Shaping a nanobody against a UTRA domain

A glutamate in a helix of our target accepts hydrogen bonds from both a serine and a tryptophan of the starting nanobody, which makes it a handy landmark. The target is a UTRA domain-containing protein from Hyphomicrobiales. Every structure and binding effect you will meet here is a computed estimate, and none has been checked by experiment.

Here is the target: MPVEIDRPVAGDEVVLLERTTPQRYREWLIALTGGIEGVPAEIRNRIPAPEEELKTLLARMLPGDELWLARSRRFEPTALIGNRGIAVVRNGHAVWYRIGMHH

And here is the starting nanobody: QVQLVETGGGLVQAGGSLRLSCAASGRTFSLYSMAWFRQAPGTEREFVALITRDGITFYADSVKGRFVISRDNDKNMAYLQMNSLKSEDTAIYYCGATRIPSYWLGYSPKVYDYWGQGTQVTVSS

Here is the predicted structure of the unmutated complex.
Amino acid sequence: MPVEIDRPVAGDEVVLLERTTPQRYREWLIALTGGIEGVPAEIRNRIPAPEEELKTLLARMLPGDELWLARSRRFEPTALIGNRGIAVVRNGHAVWYRIGMHH
Amino acid sequence: QVQLVETGGGLVQAGGSLRLSCAASGRTFSLYSMAWFRQAPGTEREFVALITRDGITFYADSVKGRFVISRDNDKNMAYLQMNSLKSEDTAIYYCGATRIPSYWLGYSPKVYDYWGQGTQVTVSS
């Protein structure tokens, strides 16, 4: 069954922030949501490996593709507009995007 | 697009029970994780319970053992059974929905795509 959490995007739909890895993306989300201490105790021992969590996104990558931290083009977090996430970048352009959080 | 509507709130005596319902409209309800949050006056919105699209459940420590979250994908419904209610459970209860797979961040409102308008629960002594 298809997982619709990874969506195809045109390169100008998101703004690329910085190259990343699954582990660094994990750390970025934790920092943005207030740290690991907020995770309920019953969840902490069951957090998947960063690569396992991104498995379907990683499966869309071709040789030469990169992972980038990214945000929505429309982005006004104090007005609760926009999102942040991770993109697959091919030949310098985002081709797939997964939202990690909303603002 | 998903629209969420909570029902089932009301006034109940301490020790009593209520069942909240969250009706979802829109396609692909089965792809969403569902959660309940609550907010009392003067406080921030607080995580209560989460049920993943695969049916795995997680609870805030303050409600574990008393509340049960469930879902019925055929009816596009999520439920929160609240037992052994206490006055500190008084709040507006909101349901939220997310397709974001990082369920371990589900305590944060920032990962929820859609919210209902809330339903009031008042627990009297």

We number each chain sequentially, without an antibody numbering scheme. Our landmark is target E53, and the nanobody's CDR3 reaches from there to the target's loop at G34 to P40 and its strand at R98 to H102. CDR2 and the nearby framework meet target P40, E42, I43 and R46. Substitutions are always in the nanobody, and each mutant is built on, and compared with, the best design so far, the current lead.

1. We begin with P101->E + L105->T, which is predicted to bind worse. In CDR3, P101 rests against target I5 and R98, and L105 against the helix residues L29 and T33. The mutant has no reliable pose. Both substitutions make nonpolar contact points more polar, a plausible cost, though we cannot divide it between them.

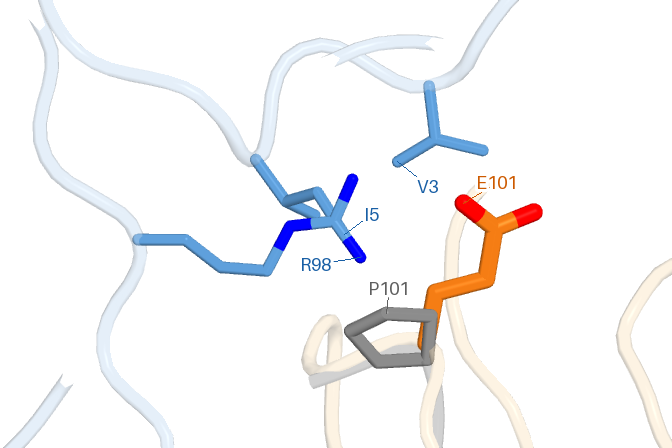
P101->E near target V3, I5 and R98, with the old side chain in gray, the new one in orange and target residues in blue. Here and below, any dashes link polar atoms that lie close in one sampled model; a bond that most other predictions lack is treated as absent in the text.

2. S102->E + D113->S is also predicted to bind worse. These CDR3 residues normally form hydrogen bonds, S102 with target E53 and D113 with target H102. No dependable pose emerges, but placing one carboxylate beside another at E53 may well be part of the trouble.

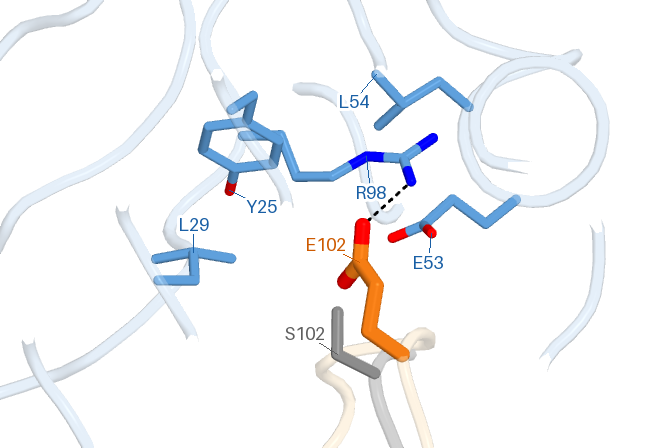
S102->E among target Y25, L29, E53, L54 and R98.

3. With L105->H alone, predicted binding is worse, and the complex cannot be placed with confidence. Leucine's contact with target L29 and T33 is largely hydrophobic, so a flat, polar imidazole probably suits that surface poorly.

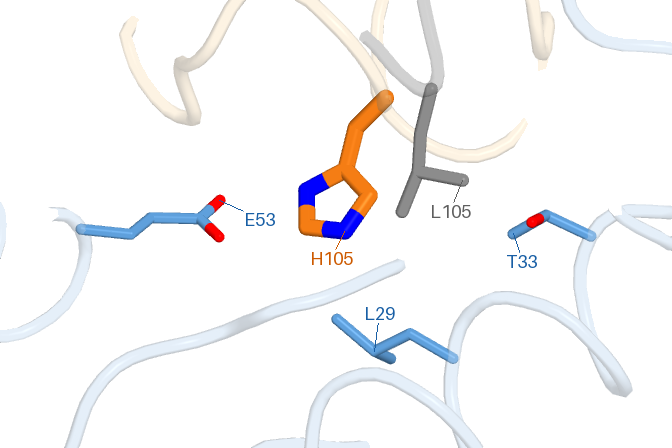
L105->H beside target L29, T33 and E53.

4. F58->L, in CDR2, is predicted to bind better and becomes the current lead. Phenylalanine lies against target E42, I43 and R46, while leucine keeps only E42 and I43. Nanobody D113 also stops packing against target H102. Perhaps the smaller side chain fits more comfortably, but the contacts do not explain the gain.

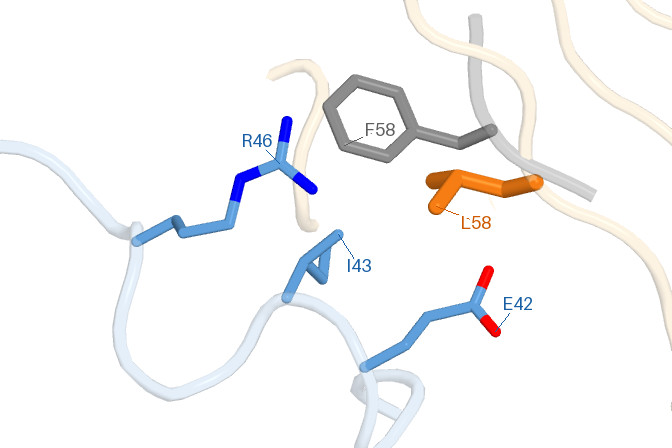
F58->L against target E42, I43 and R46.

5. For Y103->R + Y107->K, the prediction is far worse binding. In the current lead, CDR3 residue Y103 only grazes target R46 and P48, while Y107 hydrogen-bonds to the G35 backbone and covers G38 and V39. The mutant finds no convincing pose. Losing the ring on that loop could hurt, as could bringing positive charge toward R46.

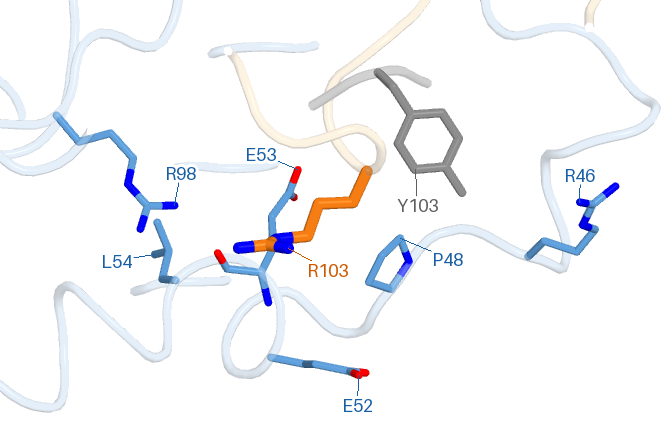
Y103->R, laid onto the earlier design's pose, near target R46, P48, E53 and R98.

6. Y107->F + S108->R is predicted to bind better, and we carry both forward. F107 gives up the hydrogen bond to target G35 and settles on hydrophobic I36, V39 and P40. Where S108 simply touched T33, arginine hydrogen-bonds to the backbone of G34, G35 and E37 and forms a salt bridge with E37. Exposed carbonyls and an acid are natural partners for arginine, although neither substitution is tested alone. Elsewhere, nanobody F47 gains target P40 and I43, and L58 reaches R46, while K110 and D113 lose their hydrogen bonds to target H102.

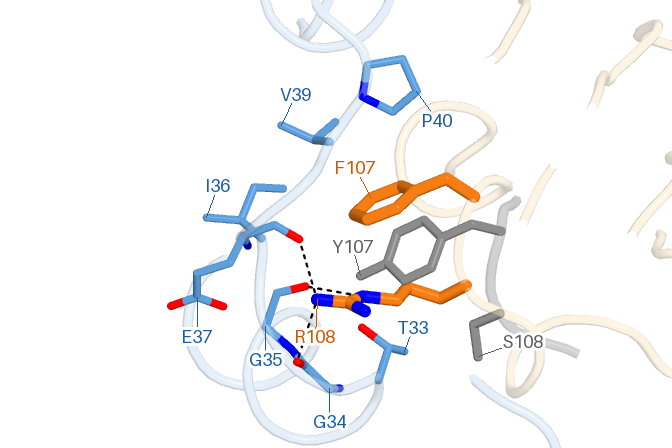
Y107->F + S108->R along target T33 to E37, V39 and P40.

7. D54->I + K110->Y is expected to bind far worse, and its pose is uncertain. D54, in CDR2, merely brushes target M1. K110, in CDR3, hydrogen-bonds to the L32 backbone and lies along T33 and M101. A rigid tyrosine may be unable to copy that reach, making it the likelier culprit.

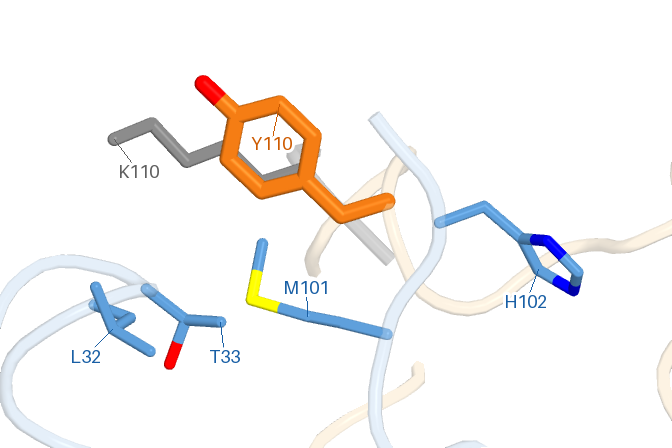
K110->Y near target L32, T33, M101 and H102.

8. Predicted binding is worse for P101->R + S102->I. Arginine keeps proline's contact with target I5 and trades R98 for P2. Isoleucine still touches target E53 but cannot replace serine's hydrogen bond. Leaving that carboxylate beside a nonpolar group may account for the loss.

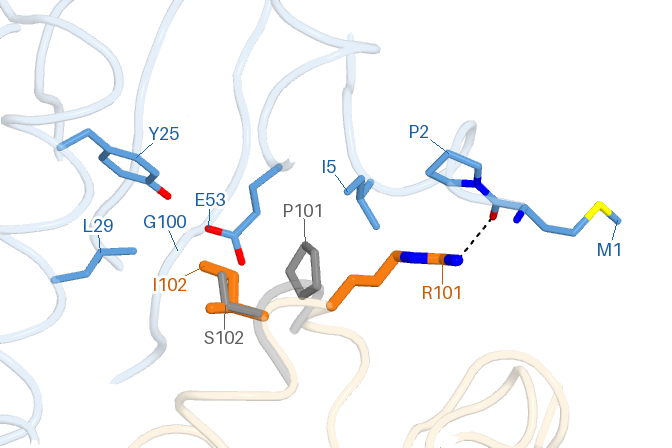
P101->R + S102->I near target P2, I5, L29 and E53.

9. R53->S + R108->Y is predicted to bind far worse, with no trustworthy pose. The nanobody's R53, in CDR2, has no consistent partner on the target. Suspicion therefore falls on position 108, where tyrosine can supply neither the charge for target E37 nor arginine's spread of backbone hydrogen bonds.

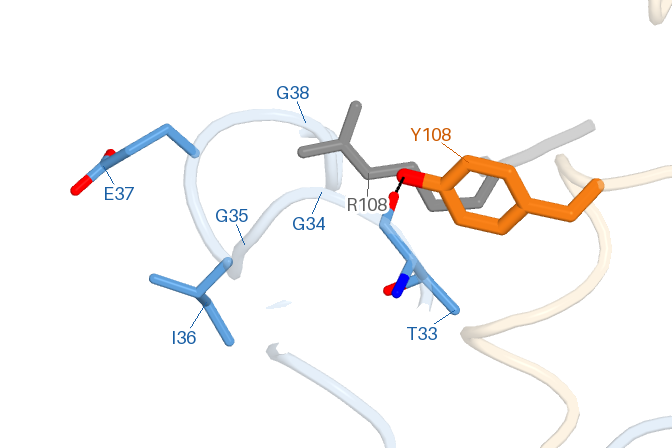
R108->Y beside the target stretch from T33 to G38.

10. The mutant P101->A + F107->L is likewise expected to bind far worse. It shrinks the side chains that meet target I5 and R98 and cover I36, V39 and P40, and no firm pose remains. Thinner packing, or a looser CDR3 without its proline, could be responsible.

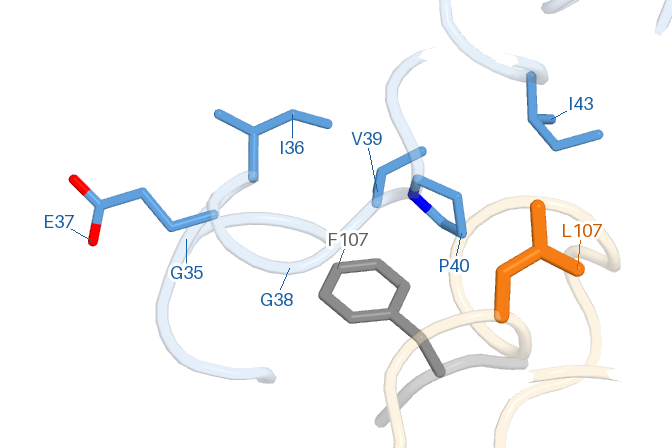
F107->L near target I36, V39, P40 and I43.

11. Now take W104->Y, for which predicted binding is far worse. This CDR3 tryptophan contacts target R26, I30, I36, I47, P48 and E53, and hydrogen-bonds to E53. Tyrosine keeps that bond and adds one to R26, but loses I30, I36 and P48, while nanobody P101 comes away from target R98. In this setting, the new bond apparently does not repay the lost packing.

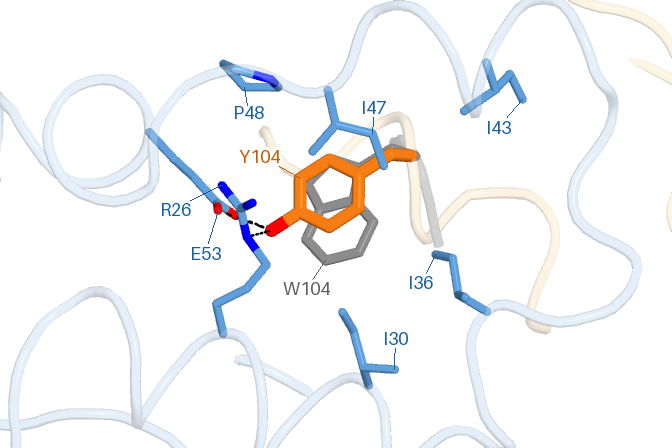
W104->Y among target R26, I30, I36, I47, P48 and E53.

12. L58->Q + R108->L is predicted to bind far worse. Glutamine swaps leucine's packing on target E42, I43 and R46 for a hydrogen bond to R46. L108 touches I36 and V39 but abandons arginine's polar network. The nanobody shifts: its F47 leaves target P40, Y59 switches its backbone bond from E42 to R46, and D61 loses the A41 backbone and approaches the like-charged E42. Either substitution could drive this rearrangement.

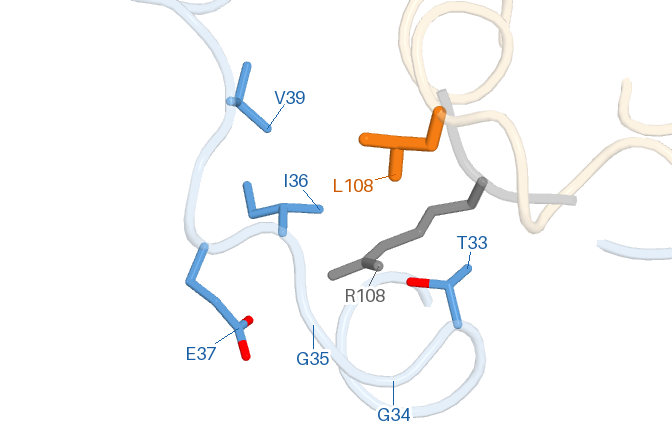
R108->L beside target T33 to E37 and V39.

13. Y59->V, in CDR2, gives far worse predicted binding and no credible pose. Y59 hydrogen-bonds to target E42 through its backbone, which valine also has, so the contacts leave this unexplained. The ring may help hold that backbone in position.

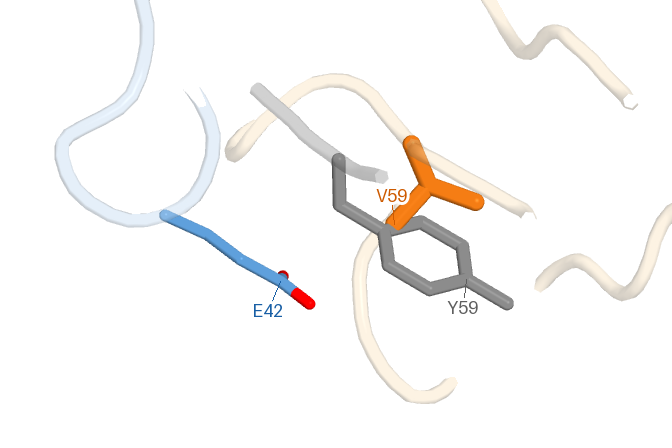
Y59->V next to target E42.

14. R99->E + W104->Y is predicted to bind better and takes over as the current lead. In CDR3, R99 has no stable target contact, and E99 only skims target H102. Y104 again hydrogen-bonds to R26 and E53 and lacks tryptophan's I30 and I36 contacts, but this time retains P48. Nanobody I100 gains target H102, while R108 stops packing on G35. Since only position 99 separates this from mutant 11, glutamate makes the difference when tyrosine is present. It may act indirectly, through loop shape or charge.

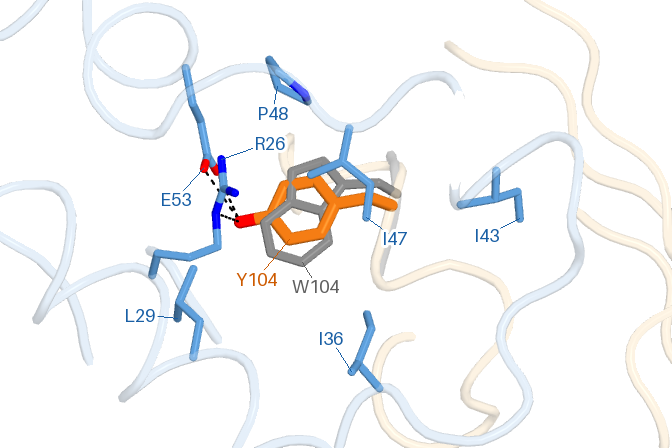
W104->Y among target R26, L29, I36, I47, P48 and E53.

15. With D113->R, predicted binding is about the same, so the current lead stays. Both side chains lie against target H102, and arginine adds hydrogen bonds to the backbone of L80 and H103. These may be too exposed to water to count for much.

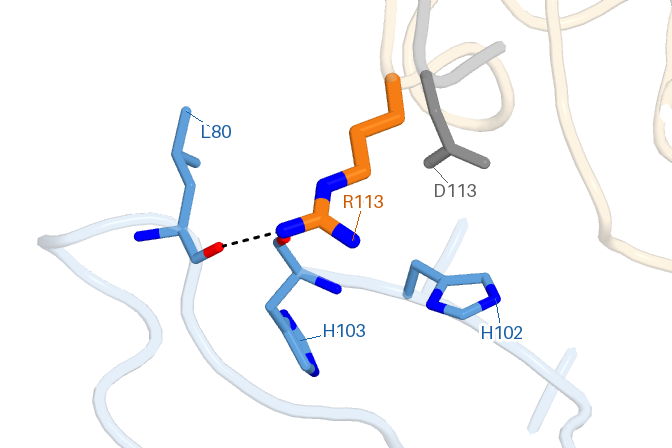
D113->R near target L80, H102 and H103.

16. L105->F is expected to bind far worse. Leucine now sits on target L29 and I30, whereas phenylalanine lands on L32, T33 and M101 and the whole pose moves. Despite new contacts elsewhere, nanobody F47 loses target P40 and I43, and L58 loses R46. Together with histidine and threonine, this suggests that shape matters here as well as hydrophobicity.

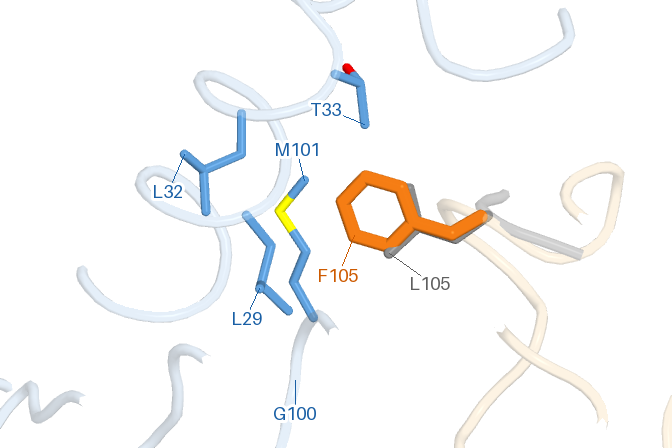
L105->F, with the old binder laid onto the new pose, near target L29, L32, T33 and M101.

17. P101->R + D113->R leaves predicted binding essentially unchanged and is not kept. R101 touches target I5 as proline does, R113 adds a hydrogen bond to target H102, and nanobody K110 loses M101. Arginine thus seems tolerable at 101, which points toward S102->I in mutant 8, although the backgrounds differ.

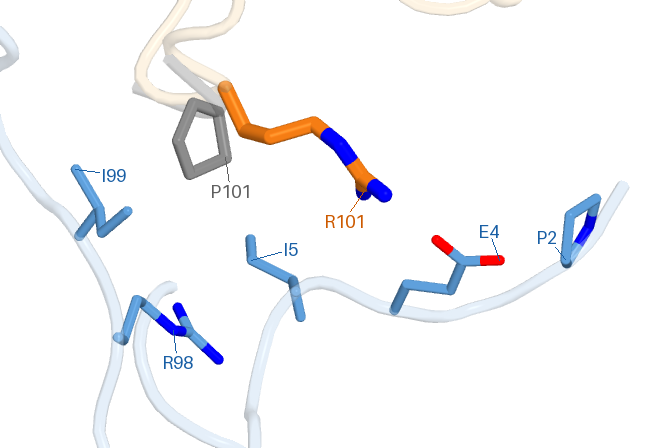
P101->R near target P2, E4, I5, R98 and I99.

The best design overall is mutant 14, carrying F58->L + R99->E + W104->Y + Y107->F + S108->R. It is predicted to bind far better than the starting nanobody, with a confidently modeled interface.

Its sequence is: QVQLVETGGGLVQAGGSLRLSCAASGRTFSLYSMAWFRQAPGTEREFVALITRDGITLYADSVKGRFVISRDNDKNMAYLQMNSLKSEDTAIYYCGATEIPSYYLGFRPKVYDYWGQGTQVTVSS

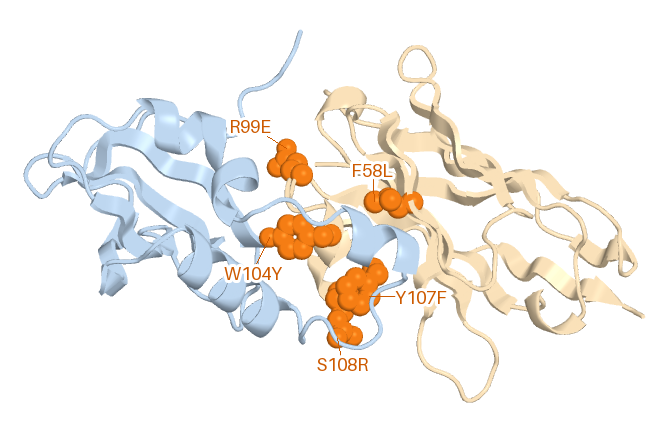
The final complex, with the target in pale blue, the nanobody in pale orange and side chains that differ from the start as orange spheres.

So what does this target want? Around target E53, the predictions favor hydrogen-bond donors: a small serine at nanobody position 102 and an aromatic donor at 104, with tyrosine favored only in company with E99. They favor leucine at 105 against the helix. On the target's glycine-rich loop, they favor phenylalanine at 107 over I36, V39 and P40, paired with arginine at 108 for the exposed backbone. Nanobody K110 holds the L32 backbone, and I100 lies along the target's strand. Around target P40 to R46, the favored arrangement has nanobody F47 and L58 for packing, Y59 for its backbone bond and K64 for a salt bridge to E42.

The predictions argue against rings at 105, valine at 59 and, less directly because the substitutions came in pairs, an acid or hydrophobe at 102 or the loss of R108 or K110. Position 113 tolerates either charge, but extra hydrogen bonds there bring no predicted gain.